# Editing a minibinder against a PadR-family regulator

The starting design is an 85-residue minibinder that lays its second and third helices against a bacterial protein, the transcription regulator PadR N-terminal domain-containing protein. All structures and outcomes here come from computation, and no affinity has been measured.

Target sequence: MTRSTTSPQAVKRVPVDYTDRLYWNGIIKMSLSKFFILSVLRNRPMHGYEIAREVECSTKGCCAPTEGTIYPVLREFEQGNYVTVHTETVAGRGRKVYTLTEKGNEAFAVAVEAWLEVTAHITRQK

Starting design: HNNARGAGGGTPEEREARRKRVERKFRQMLAAAQDYLLKAKEQMRKEKKGELTEEERRATIRAFRRFMRAVGEFSEALEDYIAHQ

Modelled complex:
Amino acid sequence: MTRSTTSPQAVKRVPVDYTDRLYWNGIIKMSLSKFFILSVLRNRPMHGYEIAREVECSTKGCCAPTEGTIYPVLREFEQGNYVTVHTETVAGRGRKVYTLTEKGNEAFAVAVEAWLEVTAHITRQK
Amino acid sequence: HNNARGAGGGTPEEREARRKRVERKFRQMLAAAQDYLLKAKEQMRKEKKGELTEEERRATIRAFRRFMRAVGEFSEALEDYIAHQ
């Protein structure tokens, strides 16, 4: 009997099919969602609903951030200490307010540099 | 011949126009992105020195909103192009 020492994430190790367009659409959408969430939180702390509204343009596109990508990213950022969460009570309801941490500010700075490098390359290669 | 797109696909001229719109919106999005990114970088630098003005903060927010709008416009143009192929 072989010993099972597989990690808790062994179930998620199904091989990725890099020829699948849906995979690449998801990567692009996730990348944009992460950057936009950092960007809006640079302006001020926000409720999750406000963040979703600010980054979920009233558009229909494969690459536009959507509500379905925003909340998983916020959860990931909270778990990594890129944001902190404080609950406000508004009209008897608890609403989470997200605030960028110093680690989150550092992540934003790195992301800005990475995006500048990419966009500068693309505009030069017309 | 091209009946598969009769109701939704349009003529070759309409498809070319959609493709050119996608290209234009992509370039507009890249320009808006660069404007915002440069302002965000400058804002971070000035924040560290205590030199950021409210006018500069508002300008960065406006640039971000223009960038967000441009992303949405590009995404809409791209979906429209894809839906009519």

On binder helix 2, L30, Q34, L37, L38, A40, K41 and M44 follow the target's helical stretch from F108 to T123, while the binder's Y36 reaches target F35 and S39. On helix 3, F64, F67 and M68 gather around target F36, and E79 meets the target loop at G61 and C62. Each step edits the parent, meaning the best design so far, and is compared with it.

## Step 1: M68→E

M68→E, on helix 3, is predicted to be neutral, so the parent stays. Glutamate rests against target F36 and V55, as methionine does. Its methylene groups may supply enough of the same packing to make the charge tolerable.

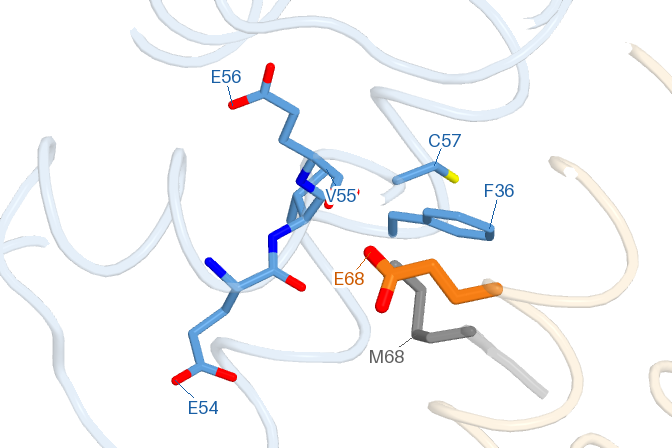
M68→E near target F36, E54 and V55, with the old side chain gray, the new one orange and target residues blue. Here and below, any dashes link polar atoms that lie close in one sampled model; the text follows the consensus of the predictions, so the two can differ.

## Step 2: K41→F

With K41→F on helix 2, the modelled interface deteriorates, and the edit is dropped. Lysine lies against target E113 and forms a salt bridge with it. The variant cannot be placed reliably on the target, but phenylalanine has no charge to pair with E113, a likely reason for the loss.

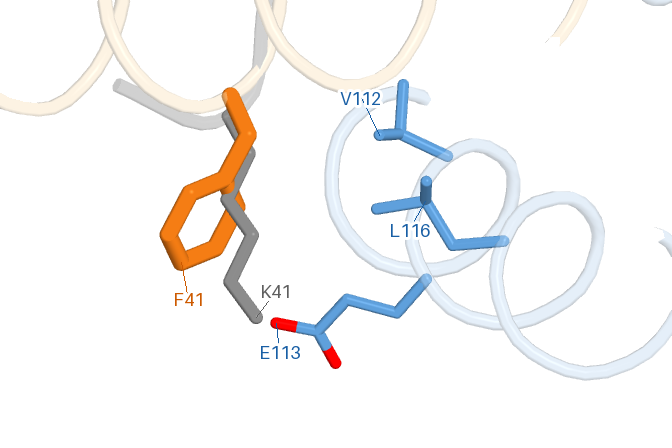
K41→F beside target V112, E113 and L116.

## Step 3: L37→Y

L37→Y is predicted to diminish binding and is not kept. In the middle of helix 2, leucine sits among target F35, V112, W115 and L116. No dependable pose emerges for tyrosine, whose larger ring and polar hydroxyl probably suit this hydrophobic pocket poorly.

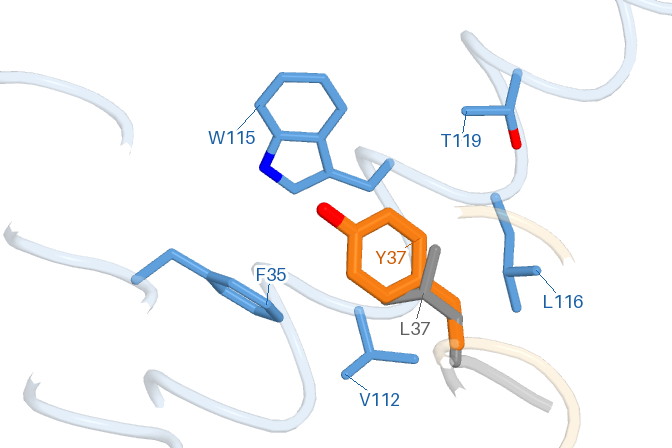
L37→Y among target F35, V112, W115 and L116.

## Step 4: Y36→T

The helix 2 edit Y36→T is computed to be unfavorable, so tyrosine remains. It packs against target F35 and S39 and hydrogen-bonds to the serine. The variant's placement is uncertain. Threonine retains a hydroxyl, but is presumably too short to reproduce the ring's reach and packing.

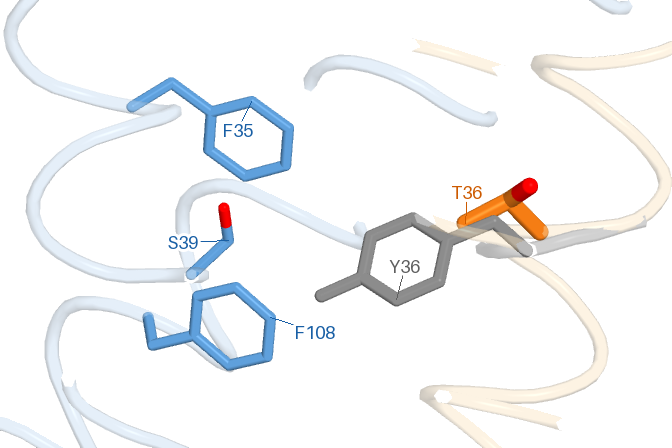
Y36→T with target F35, S39 and F108.

## Step 5: A40→L

A40→L, on helix 2, is predicted to be deleterious and is set aside. Alanine's methyl group sits directly against target F108. Leucine offers more hydrophobic surface, but there may be no room for it, although the model is too uncertain to show a clash.

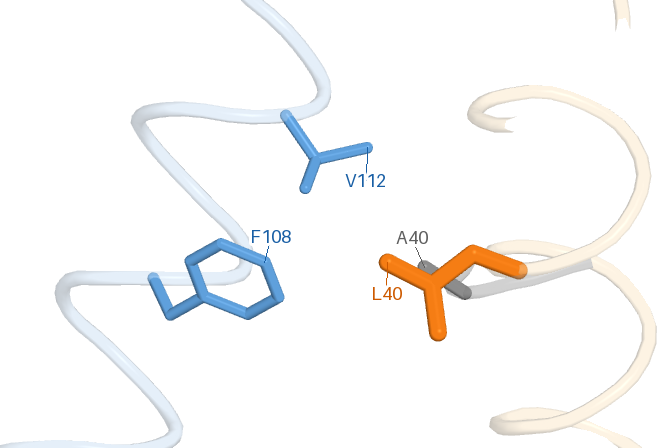
A40→L next to target F108 and V112.

## Step 6: S75→N

S75→N leaves the modelled interface about as good as before, and the parent stands. This helix 3 serine only grazes target G61, C63 and A64, and asparagine brushes target K60 and C62 just as lightly. Exchanging one loosely engaged polar group for another seems to matter little.

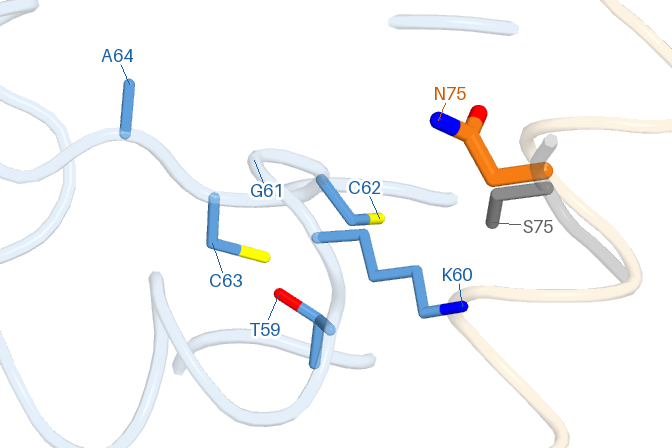
S75→N alongside target residues T59 to A64.

## Step 7: L37→M/M68→Y

Together, L37→M and M68→Y are predicted to diminish binding, and neither is retained. In the parent, L37 on helix 2 fills the pocket beside target W115, while M68 on helix 3 touches target F36 and V55. The new contacts cannot be read with confidence. Losing leucine's branched shape is a plausible cost, given step 3, but neither edit is tested alone.

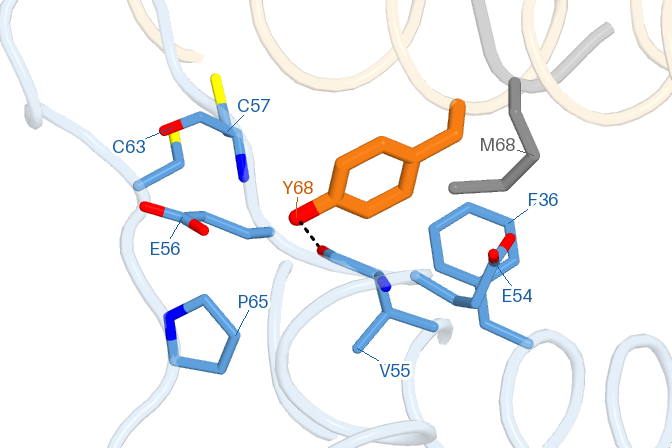
M68→Y near target F36, V55 and C63.

## Step 8: A40→F

With A40→F, the modelled interface deteriorates sharply, and alanine stays. A full aromatic ring replaces the methyl group facing target F108, and the prediction no longer settles on a reliable arrangement. Leucine is unfavorable here and the larger phenylalanine much more so, which suggests that helix 2 approaches the target too closely to admit bulk.

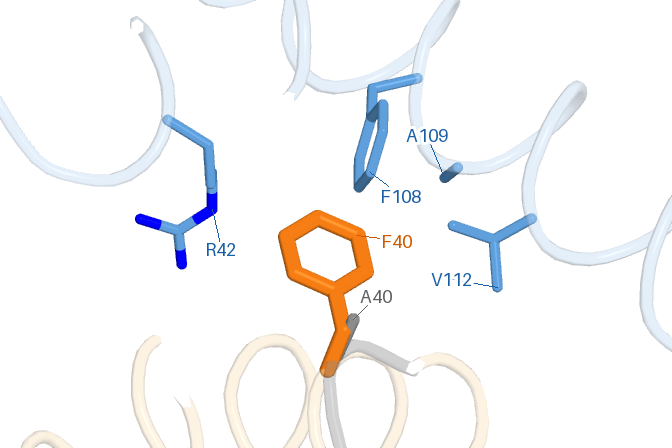
A40→F with target R42, F108, A109 and V112.

## Step 9: E79→N

E79→N, late in helix 3, is predicted to be neutral and is not adopted. Glutamate lies against target G61 and hydrogen-bonds to the backbone of target C62, whereas asparagine only skims G61. The lost bond apparently contributes little, perhaps because water can satisfy the same groups.

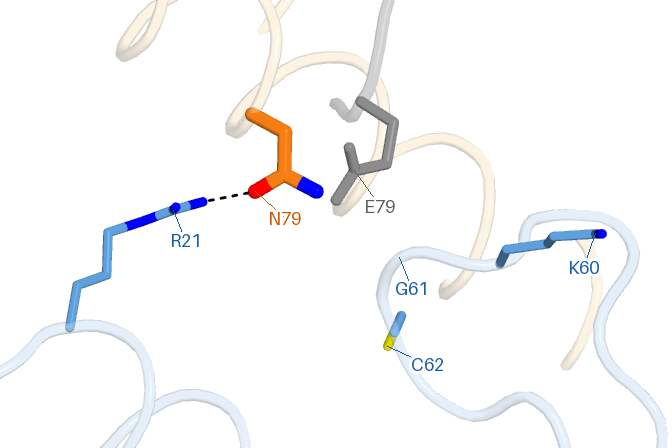
E79→N near target R21, K60, G61 and C62.

## Step 10: K41→A

K41→A is computed to be unfavorable, leaving the parent unchanged. Alanine cannot form the salt bridge from helix 2 to target E113, and the variant has no trustworthy pose. Since both a large and a small uncharged replacement do worse, the missing charge pair is the simplest explanation.

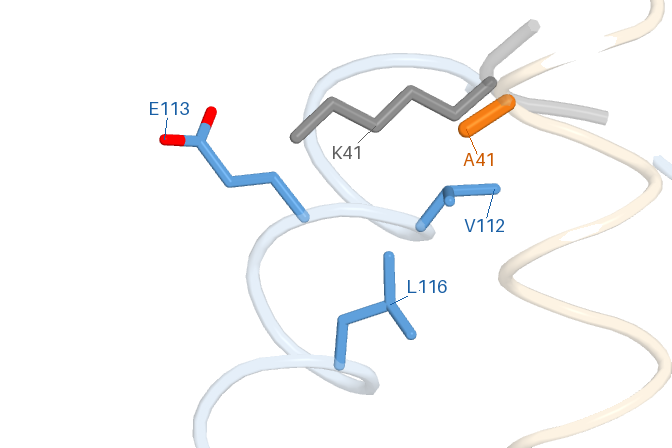
K41→A opposite target V112, E113 and L116.

## Step 11: R27→D

R27→D is predicted to boost binding, and this variant becomes the parent. On helix 2, arginine holds a positive charge close to target K126, whereas aspartate forms a salt bridge with that lysine. Turning repulsion into attraction probably drives the gain. Nearby, binder L30 picks up packing against target T119, and binder Q34 gains a hydrogen bond to target T123.

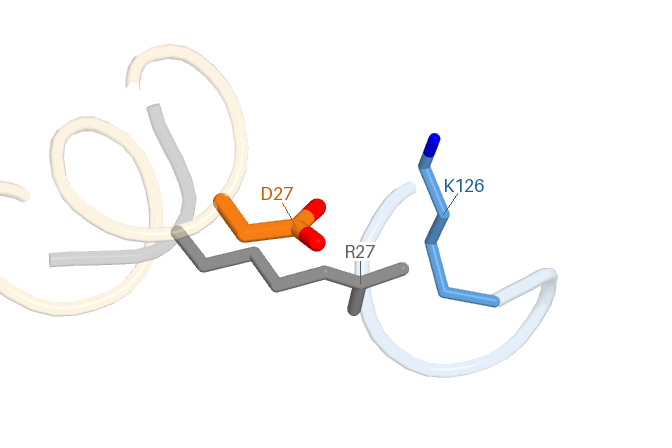
R27→D beside target K126.

## Step 12: F26→E/V71→Y

The pair F26→E/V71→Y is predicted to be neutral and is not carried forward. On helix 2, position 26 trades packing against target I122 and K126 for a salt bridge to K126. On helix 3, tyrosine keeps valine's contact with target L32 and adds target F36 and C63, while binder M68 loses touch with target V55. The gains and losses may cancel, or each may be small.

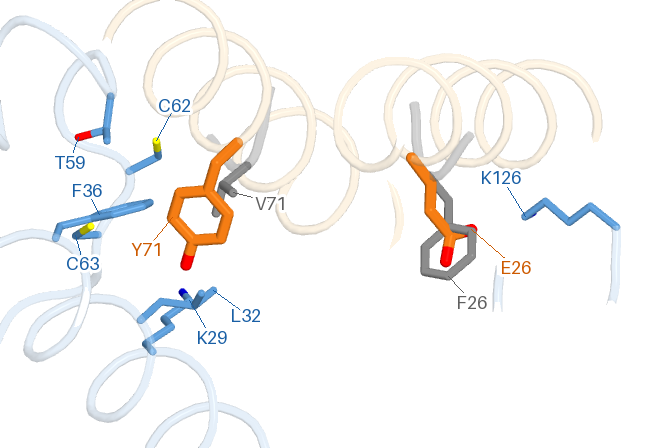
F26→E and V71→Y with target L32, F36, C63 and K126.

## Step 13: R65→Y/L78→E

With R65→Y/L78→E, both on helix 3, the modelled interface improves, and both edits enter the parent. At position 65, a salt bridge to target E54 gives way to tyrosine packing and a hydrogen bond with the same residue. L78 has no consistent target contact, but glutamate lies along target R21 and pairs with its charge.

Elsewhere, binder S75 settles against target C62, binder E76 gains a salt bridge to target K60, and binder M68 loses contact with target E54. Better charge matching along the helix may contribute, though the benefit cannot be assigned to either edit alone.

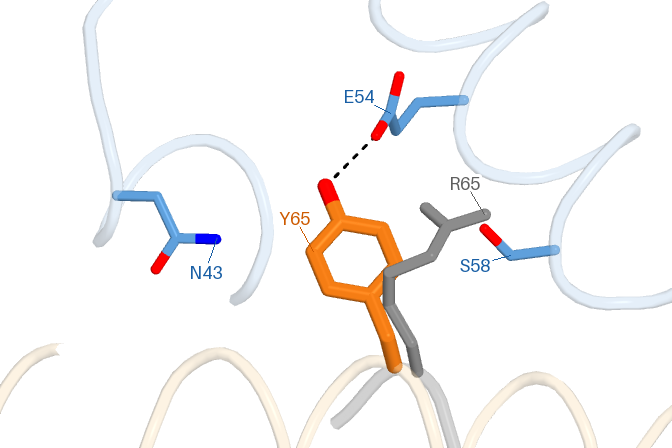
R65→Y near target N43, E54 and S58.

## Step 14: M44→E

M44→E is predicted to be strongly deleterious and is discarded. This helix 2 methionine covers target F108, A109 and V112. The variant yields no credible pose, but burying a carboxylate against this nonpolar patch would probably be costly. The same exchange is neutral at position 68, so its effect evidently depends on the surroundings.

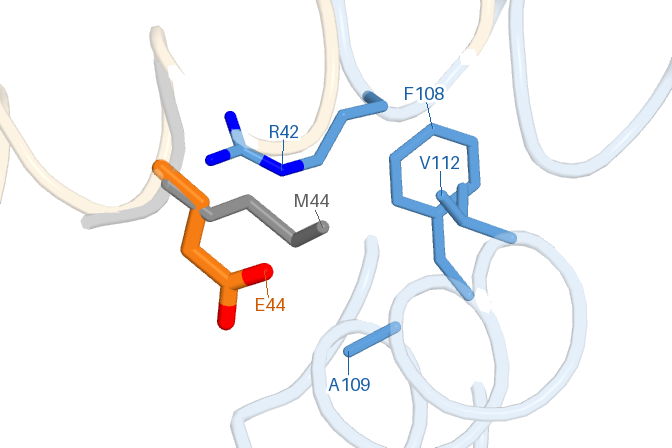
M44→E with target R42, F108, A109 and V112.

## Step 15: F64→M

F64→M, on helix 3, is computed to be favorable and joins the parent. Phenylalanine contacts target F36, S39 and V40, while methionine keeps only S39 and V40. The contacts do not explain the gain, though a slimmer, flexible side chain may fit with less strain.

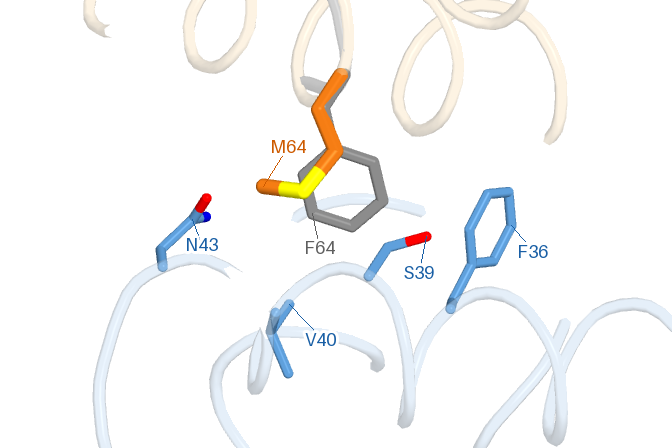
F64→M among target F36, S39, V40 and N43.

## Step 16: M64→E

At the same position, M64→E is predicted to diminish binding, so methionine stays. Glutamate preserves the packing against target S39 and V40 and adds hydrogen bonds to target S39, N43 and the V40 backbone. Binder R69 also gains contact with target K60. Stripping water from the carboxylate may cost more than these new interactions repay.

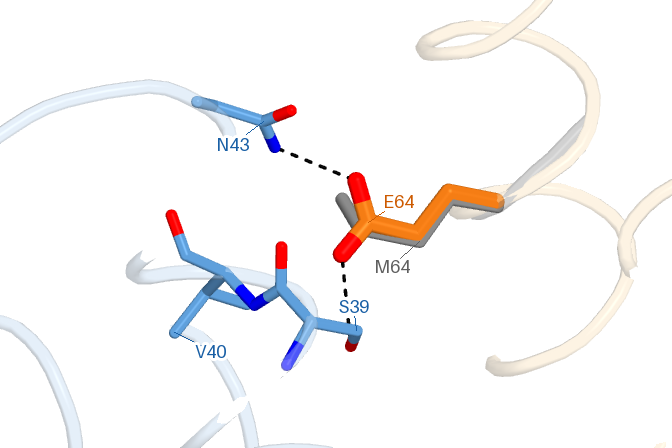
M64→E beside target S39, V40 and N43.

## Step 17: M68→F/V71→Y

The helix 3 pair M68→F/V71→Y is computed to make little difference, and the parent is retained. At position 68, phenylalanine keeps target F36, S58 and T59, gives up V55 and reaches S39 and V40. At position 71, tyrosine keeps target F36 and exchanges C62 for L32 and T59.

Farther along, binder E78 gains a hydrogen bond to target N25 and binder I82 meets target L22, but binder E76 loses its packing and salt bridge with target K60. The larger rings appear to redistribute contacts without net benefit.

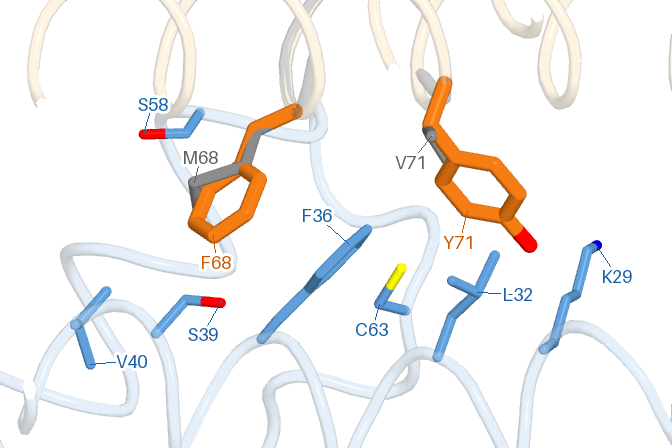
M68→F and V71→Y with target L32, F36, S39, V40 and S58.

## Step 18: L38→R

L38→R, on helix 2, is predicted to be neutral, and leucine remains. Leucine rests on target L116, which arginine scarcely reaches. This contact seems peripheral, in contrast to those of the neighboring binder residue L37.

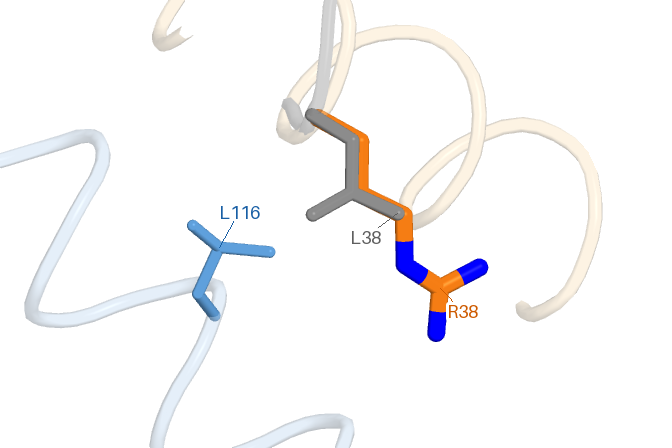
L38→R next to target L116.

## The final design: R27→D/F64→M/R65→Y/L78→E

The best design is the parent established in step 15, which also carries the edits from steps 11 and 13. Its interface is predicted with confidence and is computed to be far more favorable than that of the start.

Final design: HNNARGAGGGTPEEREARRKRVERKFDQMLAAAQDYLLKAKEQMRKEKKGELTEEERRATIRAMYRFMRAVGEFSEAEEDYIAHQ

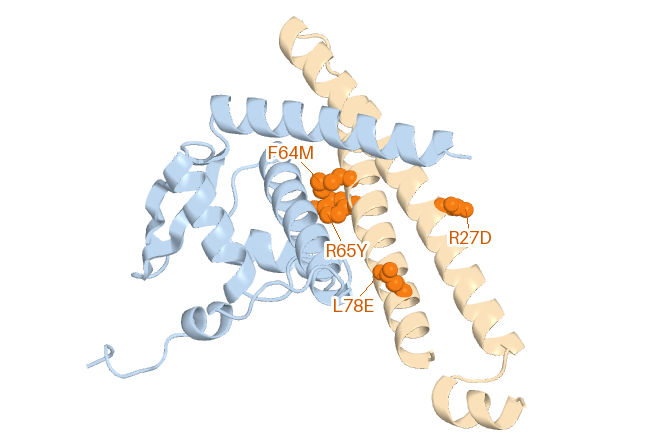
The whole final complex, with the target pale blue, the binder pale orange and side chains that differ from the start shown as orange spheres.

## What this target wants from a binder

Along binder helix 2, the predictions favor a closely fitted hydrophobic core: leucine at 37 in the pocket of target F35, V112, W115 and L116, a small residue such as alanine at 40, and methionine at 44 over target F108. Around it, they favor tyrosine at 36 for target F35 and S39, a positive charge at 41 for target E113, and a negative charge at 27 for target K126.

On helix 3, they prefer methionine at 64 to phenylalanine or glutamate. Tyrosine at 65 and glutamate at 78, facing target E54 and R21 respectively, are favored as a pair. Binder positions 38, 68, 75 and 79 each tolerate the single edit tried, while 26 and 71 change without net effect in paired edits.

The predictions argue against bulk at 40, tyrosine at 37, a short side chain at 36, carboxylates at 44 or 64, an uncharged residue at 41, and a positive charge facing target K126. In these models, matching local shape and charge appears to count for more than adding contacts.